Researcher: The target is a bacterial polymerase beta nucleotidyltransferase domain-containing protein: MGPGFSTQLLDGVLERERAEREGRRIQLIKKVFAAIARLAQEILFEEAYLFGSIVKTQRFSKGSDVDIGFVGLRDEDFFKAMSFISREIGVEVDVIQLEGHRLEARVKREGLKWKRKV

The starting antibody Fv, numbered sequentially along each chain, is: VH: QVQLVQSGAEVKKPGASVKVSCKAFGYTFTSYGIHWVRQAPGQGLEWVGWIKPKYDTTKYAQKFQGRVTMTRDTSISTAYMELSRLRSDDTAVYYCARNGSRKGYGGMGVWGQGTMVTVSS VL: DIQMTQSPSSVSASVGDRVTIACRASQDVSNMLNWYQQRPGKAPQLLIYAASNLQSGVPSRFSGSGSGTDFTLTINSLQPEDFATYYCQQEKSIPYTFGGGTKLEIK

Folding the sequences together gives this model.
């Protein structure tokens, strides 16, 4: 924007777009957590974390996958977890097992931890 | 166009190793996993394993555990499968395949052309 | 491992016929069953995913049905290009396993 240009109308449009994008991201987080809760009824794991673009304001776009880190997920359940959640939410899902993974500390620090409902 | 292009045919002796490449075009390489599936002459299809390039995550069929290594180079959008200690019954066409589902599920939707690996003494 | 059994192993049919191919899993695979077509000398191509969903670009004469352990691929009004081998494949648990194939020969 150059000097003397009013940005009020443009700012209003951009702010509405940001709010709508954030709304969709937050709703998808809720869908992912619900999918994780349903998965927990079928397989064992101790912890789950969302990480990557899904947990970053304004960083999740229509081509993005959803990144999920698990603690205590058995190897035999790996593809079941990934497939189950991806089918529930309709988005590509990337699963990592956090124990000993190079990203473990970062995911636990920056990720959004799933809270098990009672 | 989404496409997977594989390296050329290989002839190997028993005990050797082979490394097959699979170069991806037309999509974000790190966003999709790559399956490896083989087909012995006149036989059906057999799943070997899978790699997700983003975090270098691998899973192998137990039959190949200890002999197969799947890797990738994200700078050139290329996945690799290396099979060691080759036997004559490893003779097969080796395919790479990506998931085709836009909704995060359902099948191997995009296939490479296949790489013939012949193991003979 | 989940074993996938296809029947028949081969079938001969005429253009315009309806053909049904069966696939049975040794364990429940829910709807996690895919169908592939492989023409001679070519890579497999996905036809049907999740038991009944038609892959984009696949003609509507192909359909899939079934759940659990028993699945069917149906081809209505066979065309000359349908000469191929057909495989089912489960994606419930690794290793992912394929049926033995059904070779369709067109008279």
């Amino acid at each position: 924007m150059g000097p003397g240009f009013s940005t009020q109308l443009l700012d209003g449009v951009l702010e509405r777009e940001r709010a709508e994008r954030e709304g969709r991201r937050i709703q998808l987080i809720k869908k992912v957590f619900a999918a994780i809760a349903r998965l927990a009824q079928e397989i064992l794991f101790e912890e789950a974390y969302l990480f990557g673009s899904i947990v970053k304001t304004q960083r999740f776009s229509k081509g993005s996958d959803v990144d999920i880190g698990f603690v205590g997920l058995r190897d035999e359940d790996f593809f079941k977890a990934m497939s189950f959640i991806s089918r529930e939410i309709g988005v590509e899902v990337d699963v990592i097992q956090l124990e000993g993974h190079r990203l473990e500390a970062r995911v636990k620090r920056e990720g959004l931890k799933w809270k098990r409902k009672v | 166009q989404v496409q997977l292009v594989q390296s050329g045919a290989e002839v190997k002796k028993p005990g050797a190793s082979v490394k097959v490449s699979c170069k991806a075009f037309g999509y974000t390489f790190t966003s999709y996993g790559i399956h490896w599936v083989r087909q012995a002459p006149g036989q059906g299809l057999e799943w070997v394993g899978w790699i997700k390039p983003k975090y270098d995550t691998t899973k192998y069929a137990q039959k190949f555990q200890g002999r197969v290594t799947m890797t990738r180079d994200t700078s050139i959008s290329t996945a690799y499968m290396e099979l060691s200690r080759l036997r004559s019954d490893d003779t097969a066409v080796y395919y790479c395949a990506r998931n085709g589902s836009r909704k995060g599920y359902g099948g191997m939707g995009v296939w490479g052309q296949g790489t013939m690996v012949t193991v003979s003494s | 491992d989940i074993q996938m059994t296809q029947s028949p192993s081969s079938v001969s049919a005429s253009v315009g016929d309806r053909v049904t191919i069966a696939c049975r899993a040794s364990q429940d695979v829910s709807n996690m069953l895919n169908w592939y077509q492989q023409r001679p000398g070519k890579a497999p191509q996905l036809l049907i995913y999740a038991a009944s969903n038609l892959q984009s670009g696949v003609p509507s004469r192909f359909s899939g049905s079934g759940s659990g352990t028993d699945f069917t691929l149906t081809i209505n009004s066979l065309q000359p290009e349908d000469f191929a081998t057909y495989y089912c494949q489960q994606e419930k648990s690794i290793p992912y396993t394929f049926g033995g194939g059904t070779k369709l020969e067109i008279k």

Where do they meet?

Modeller: All structures and outcomes here come from prediction, not experiment. Antibody residues carry VH or VL, and the rest are the target's. VH W50 rests on a hydrophobic helical patch of F78, F79 and M82. Nearby, VH K52, K54 and K59 pair with target aspartates, while VH Y55 lies against F51, I96 and L103.

Researcher: What happens with VH W50I, VH G104H and VL E91Y?

Modeller: The variant ranks far worse than the start. It has no reliable pose, so its contacts are unknown. Isoleucine probably covers the hydrophobic patch less well than tryptophan, but the other mutations may contribute.

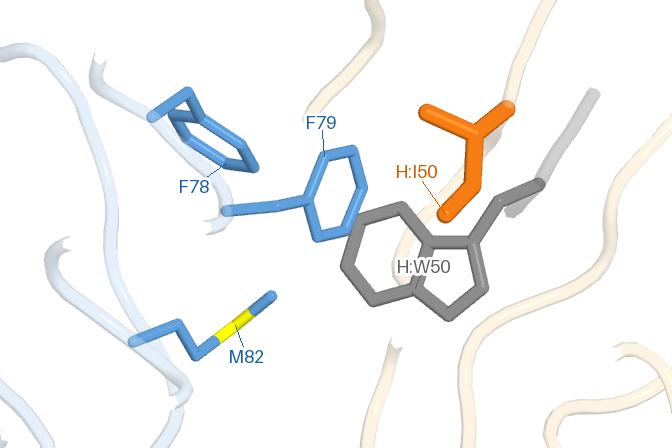
VH W50I beside F78, F79 and M82, with the old side chain gray, the new one orange and target residues blue. Here and below, any dashes link polar atoms that lie close in one sampled model; the text counts only contacts that most of the models share.

Researcher: And VH K52Y with VL M32E?

Modeller: The calculation disfavors it. VH Y52 reaches the hydrophobic patch and hydrogen-bonds to D94, but the lysine's salt bridges to D65 and D94 disappear. VL E32 pairs with K80, while the pose shifts and VH K54 loses D67. The acidic patch may need that positive charge.

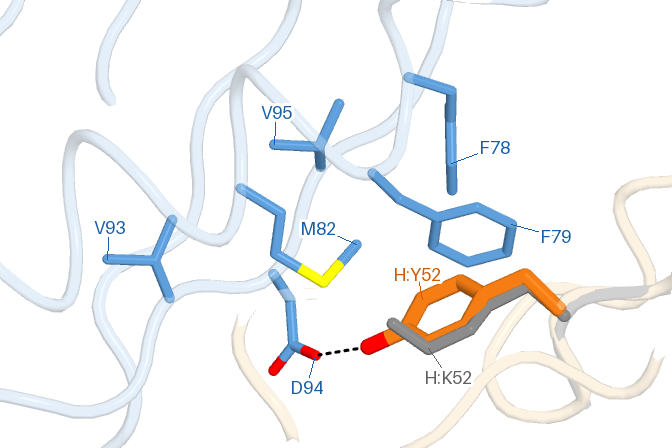
VH K52Y near target F78, M82 and D94, with the old binder overlaid on the new pose.

Researcher: How about VH Y32H and T57L?

Modeller: They are predicted to be very damaging. VH Y32 only grazes E92, and VH T57 sits against F78. With no dependable pose for the variant, contacts cannot explain the drop.

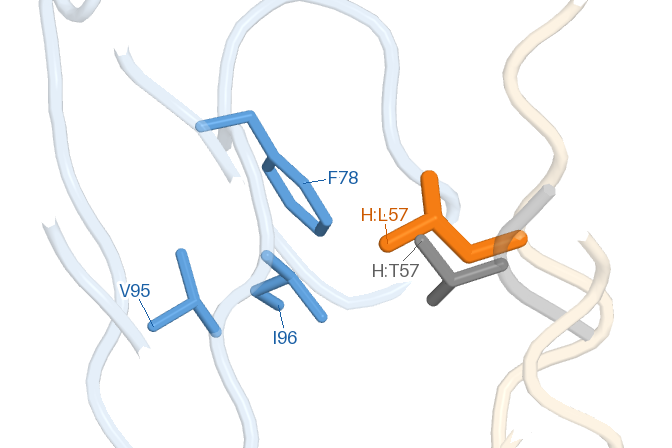
VH T57L near target F78, V95 and I96.

Researcher: What about VH K54Y, VH Y105W and VL Y96L?

Modeller: This ranks far better and becomes the current lead. VL L96 settles against F79, which the tyrosine hardly reached. In CDR-H3, VH W105 keeps R87 and adds S86. VH Y54 gives up salt bridges to D65 and D67, though VH R102 picks up D65. Improved packing may outweigh that loss, but no single mutation can take the credit.

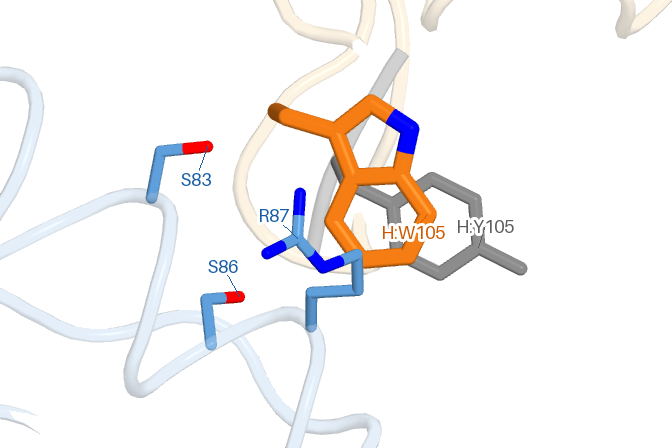
VH Y105W with target S83, S86 and R87.

Researcher: On that lead, what do VH Y54K, VH G104D and VL E91S do?

Modeller: The calculation favors them, and all three carry forward. The restored VH K54 forms salt bridges with D67 and D94, a plausible source of the gain. VH D104 trades backbone hydrogen bonds to S86 and E92 for contact with M82, despite lying near the like charges of E92 and D94. VL position 91 only brushes F79 either way.

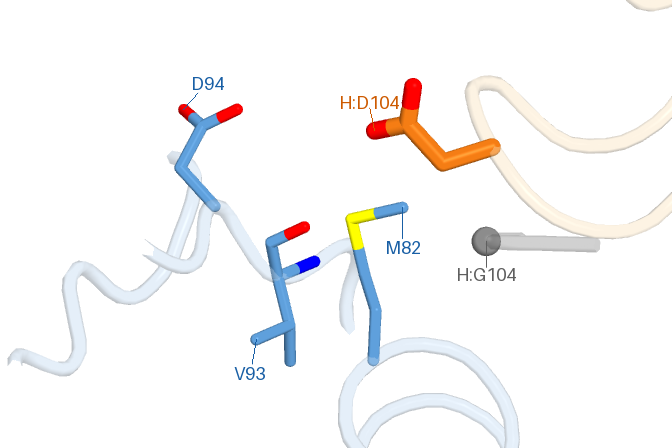
VH G104D near target M82, V93 and D94, with the old binder overlaid on the new pose.

Researcher: And VH Y55D, K59P and R102W?

Modeller: That variant is strongly disfavored, and its pose is uncertain. It removes the VH Y55 ring, which contacts F51, I96 and L103 and hydrogen-bonds to D67, and the VH K59 charge that pairs with D75. VH R102 has little contact to lose. An aspartate near D67 may also be repelled.

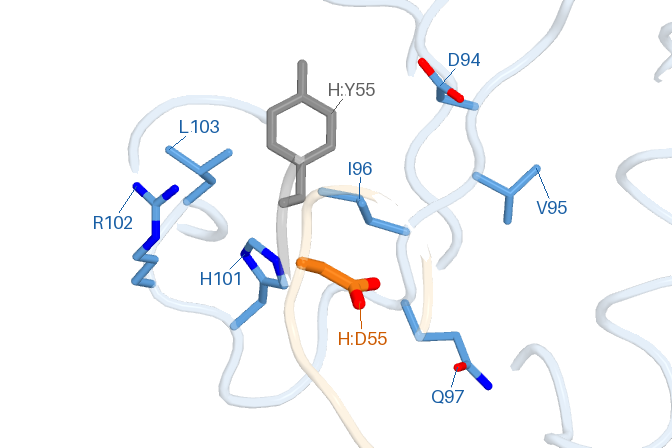
VH Y55D with target D94, I96 and L103.

Researcher: What comes of VH W105Y with VL S93R?

Modeller: The pair is predicted to be advantageous and gives the new current lead. Where tryptophan touched S83 and R87, VH Y105 nestles among F79, M82, S83 and S86, hydrogen-bonding to S86, E92 and the V93 backbone. The starting tyrosine leaned on R87 instead, so its surroundings seem to matter. VL R93 replaces a hydrogen bond to the E76 backbone with a salt bridge to its side chain, although positive R74 is close. Either mutation could drive the gain.

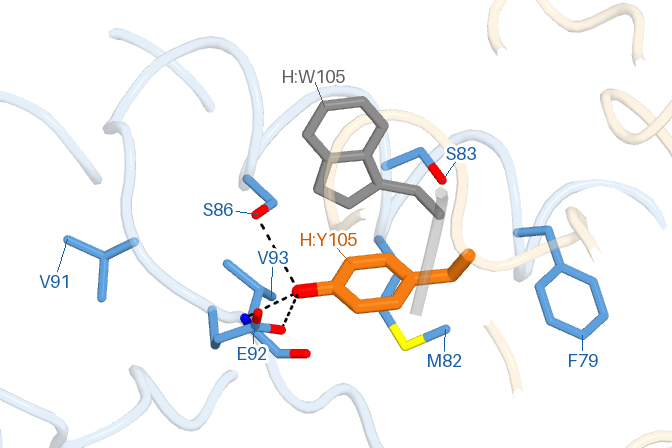
VH W105Y among target F79, M82, S86 and E92.

Researcher: How do VH T57P and D104G fare?

Modeller: They rank worse than the current lead. VH P57 contacts I96 instead of F78. VH G104 gains a backbone hydrogen bond to E92 where the aspartate made little contact, but VH R102 leaves G90. Proline and glycine both alter backbone flexibility, which may unsettle these loops.

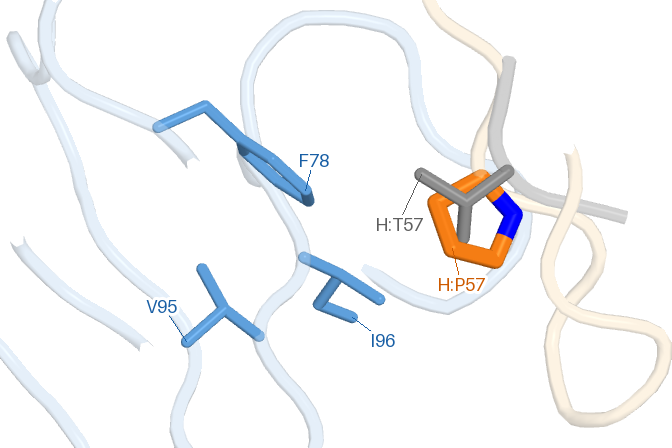
VH T57P beside target F78, V95 and I96.

Researcher: What about VH T57Q with K103H?

Modeller: The calculation disfavors this variant. VH Q57 keeps F78 and adds I96 and a hydrogen bond to the Q97 backbone. However, VH H103 loses the lysine's packing and backbone hydrogen bond with R87, which may outweigh those additions.

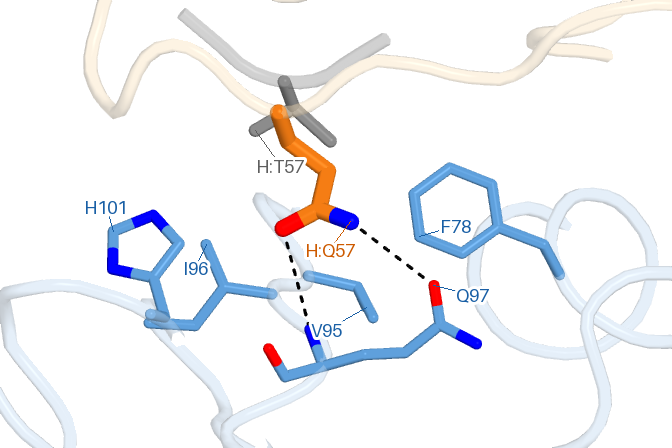
VH T57Q with target F78, I96 and Q97.

Researcher: And VH Y105N with VL S91W and K92D?

Modeller: Together they are predicted to be damaging. VL W91 reaches S83 and VL D92 pairs with K80, both from positions with little previous contact. VH N105 still touches F79 and M82 but loses the hydrogen bonds to S86, E92 and V93, probably because asparagine is too short.

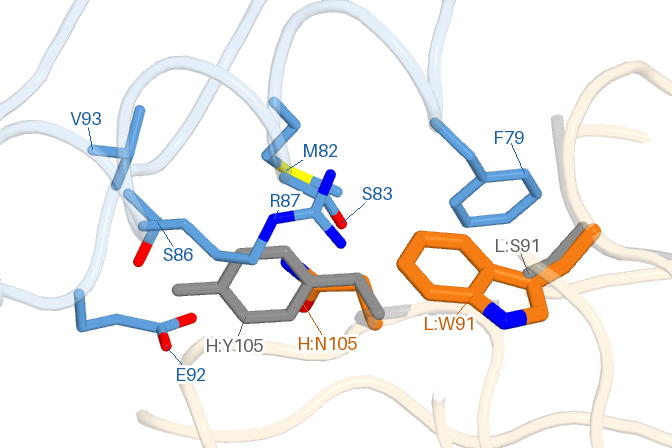
VH Y105N and VL S91W near target F79, S83, S86 and E92.

Researcher: What do VH G106Y and VL K92W give?

Modeller: A variant that ranks worse. Both rings add contact, VH Y106 with S83 and R87, and VL W92 with K80. Yet VH K103 loses R87 and VH Y105 loses F79, suggesting that the added bulk displaces useful neighbors.

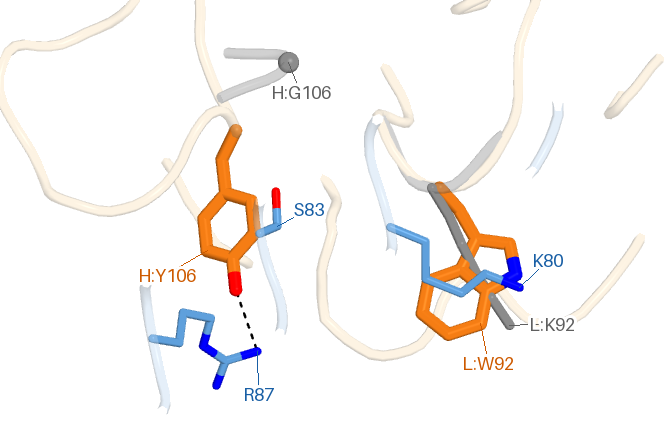
VH G106Y and VL K92W near target K80, S83 and R87, with the old binder overlaid on the new pose.

Researcher: How about VH W50D with VL R93H?

Modeller: The calculation strongly disfavors it. VH D50 keeps F79 but loses F78 and M82, and VL H93 gives up the E76 salt bridge. A small charged side chain is probably a poor match for the hydrophobic patch.

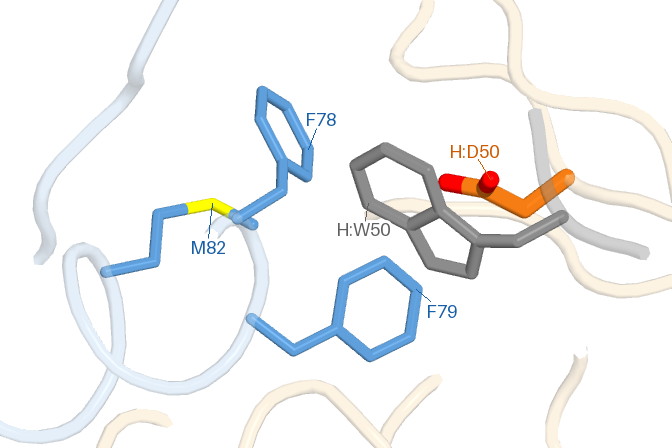
VH W50D against target F78, F79 and M82.

Researcher: And VH W50V with VL I94G and L96M?

Modeller: That ranks far worse. VH V50 also lets go of F78 and M82. VL G94 loses the isoleucine's contacts with D75 and F79 and its backbone hydrogen bond to E76, while VL M96 stays on F79. Every variant replacing VH W50 falls sharply, which suggests its broad ring matters, though none changes it alone.

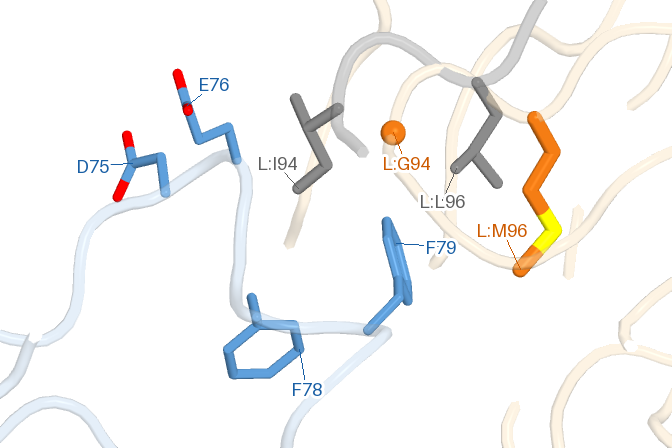
VL I94G and L96M with target D75, E76 and F79.

Researcher: What happens with VH R102I and Y105M?

Modeller: They are disfavored. VH I102 still lies along G90, V91 and E92, exchanging a hydrogen bond to G90 for one to E92. VH M105 retains only S83, and VH K103 loses R87. Losing the tyrosine's ring and hydroxyl is a likely cost.

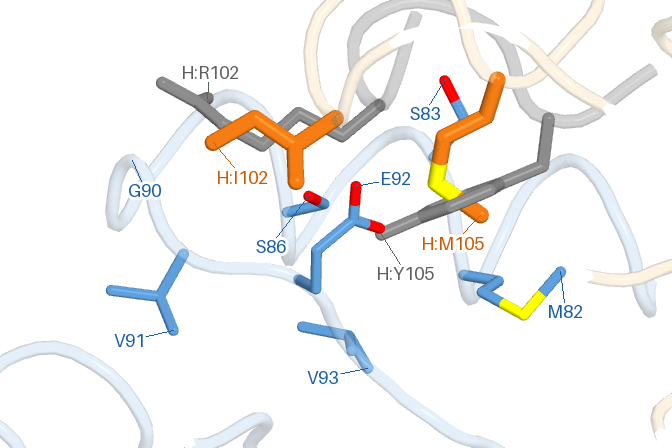
VH Y105M and R102I near target M82, S83, G90 and E92.

Researcher: And VH G106L with VL L96K?

Modeller: The pair is predicted to be highly damaging. VH L106 makes no stable contact, where glycine grazed F79 and S83. VL K96 remains against F79, but VH H35 and W47 both lose it. Burying a charge beside that ring may be costly, as may filling the glycine's space.

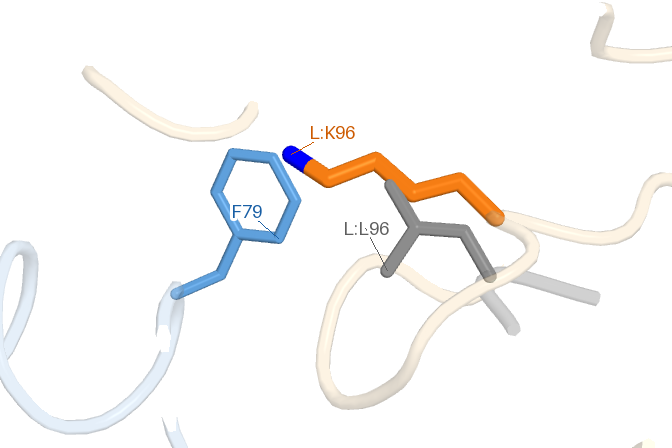
VL L96K beside target F79.

Researcher: Which design ranks best overall?

Modeller: The current lead, which ranks far better than the start. It carries VH G104D and VL E91S, S93R and Y96L, with VH K54 and Y105 restored: VH: QVQLVQSGAEVKKPGASVKVSCKAFGYTFTSYGIHWVRQAPGQGLEWVGWIKPKYDTTKYAQKFQGRVTMTRDTSISTAYMELSRLRSDDTAVYYCARNGSRKDYGGMGVWGQGTMVTVSS VL: DIQMTQSPSSVSASVGDRVTIACRASQDVSNMLNWYQQRPGKAPQLLIYAASNLQSGVPSRFSGSGSGTDFTLTINSLQPEDFATYYCQQSKRIPLTFGGGTKLEIK

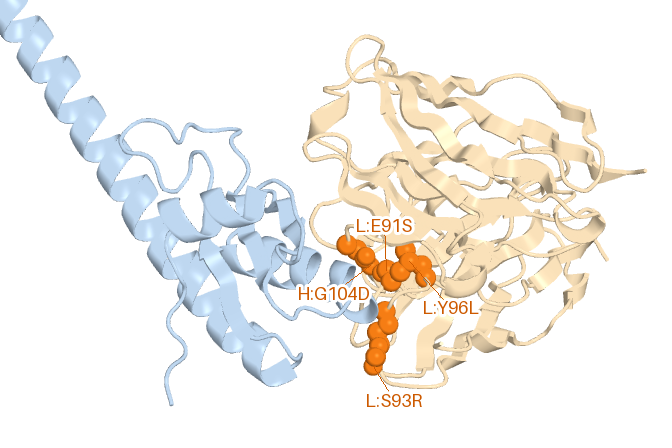
The final complex, with the target pale blue, the binder pale orange and side chains that differ from the start as orange spheres.

Researcher: So what does this target want from a binder?

Modeller: Because mutations come in groups, individual preferences are inferences. The predictions favor a hydrophobic core around F78, F79 and M82, with a large aromatic at VH 50 and aliphatic side chains at VL 94 and 96. Tyrosines at VH 55 and 105 combine packing with hydrogen bonds. Around them, positive side chains meet acidic partners: VH K52 with D94, VH K54 with D65 and D67, VH K59 with D75, and VL R93 with E76.

The predictions also favor keeping VH T57, VH K103 and a small VH 106. They argue against placing charge on F79, shrinking the core side chains, or adding contacts at the expense of established ones.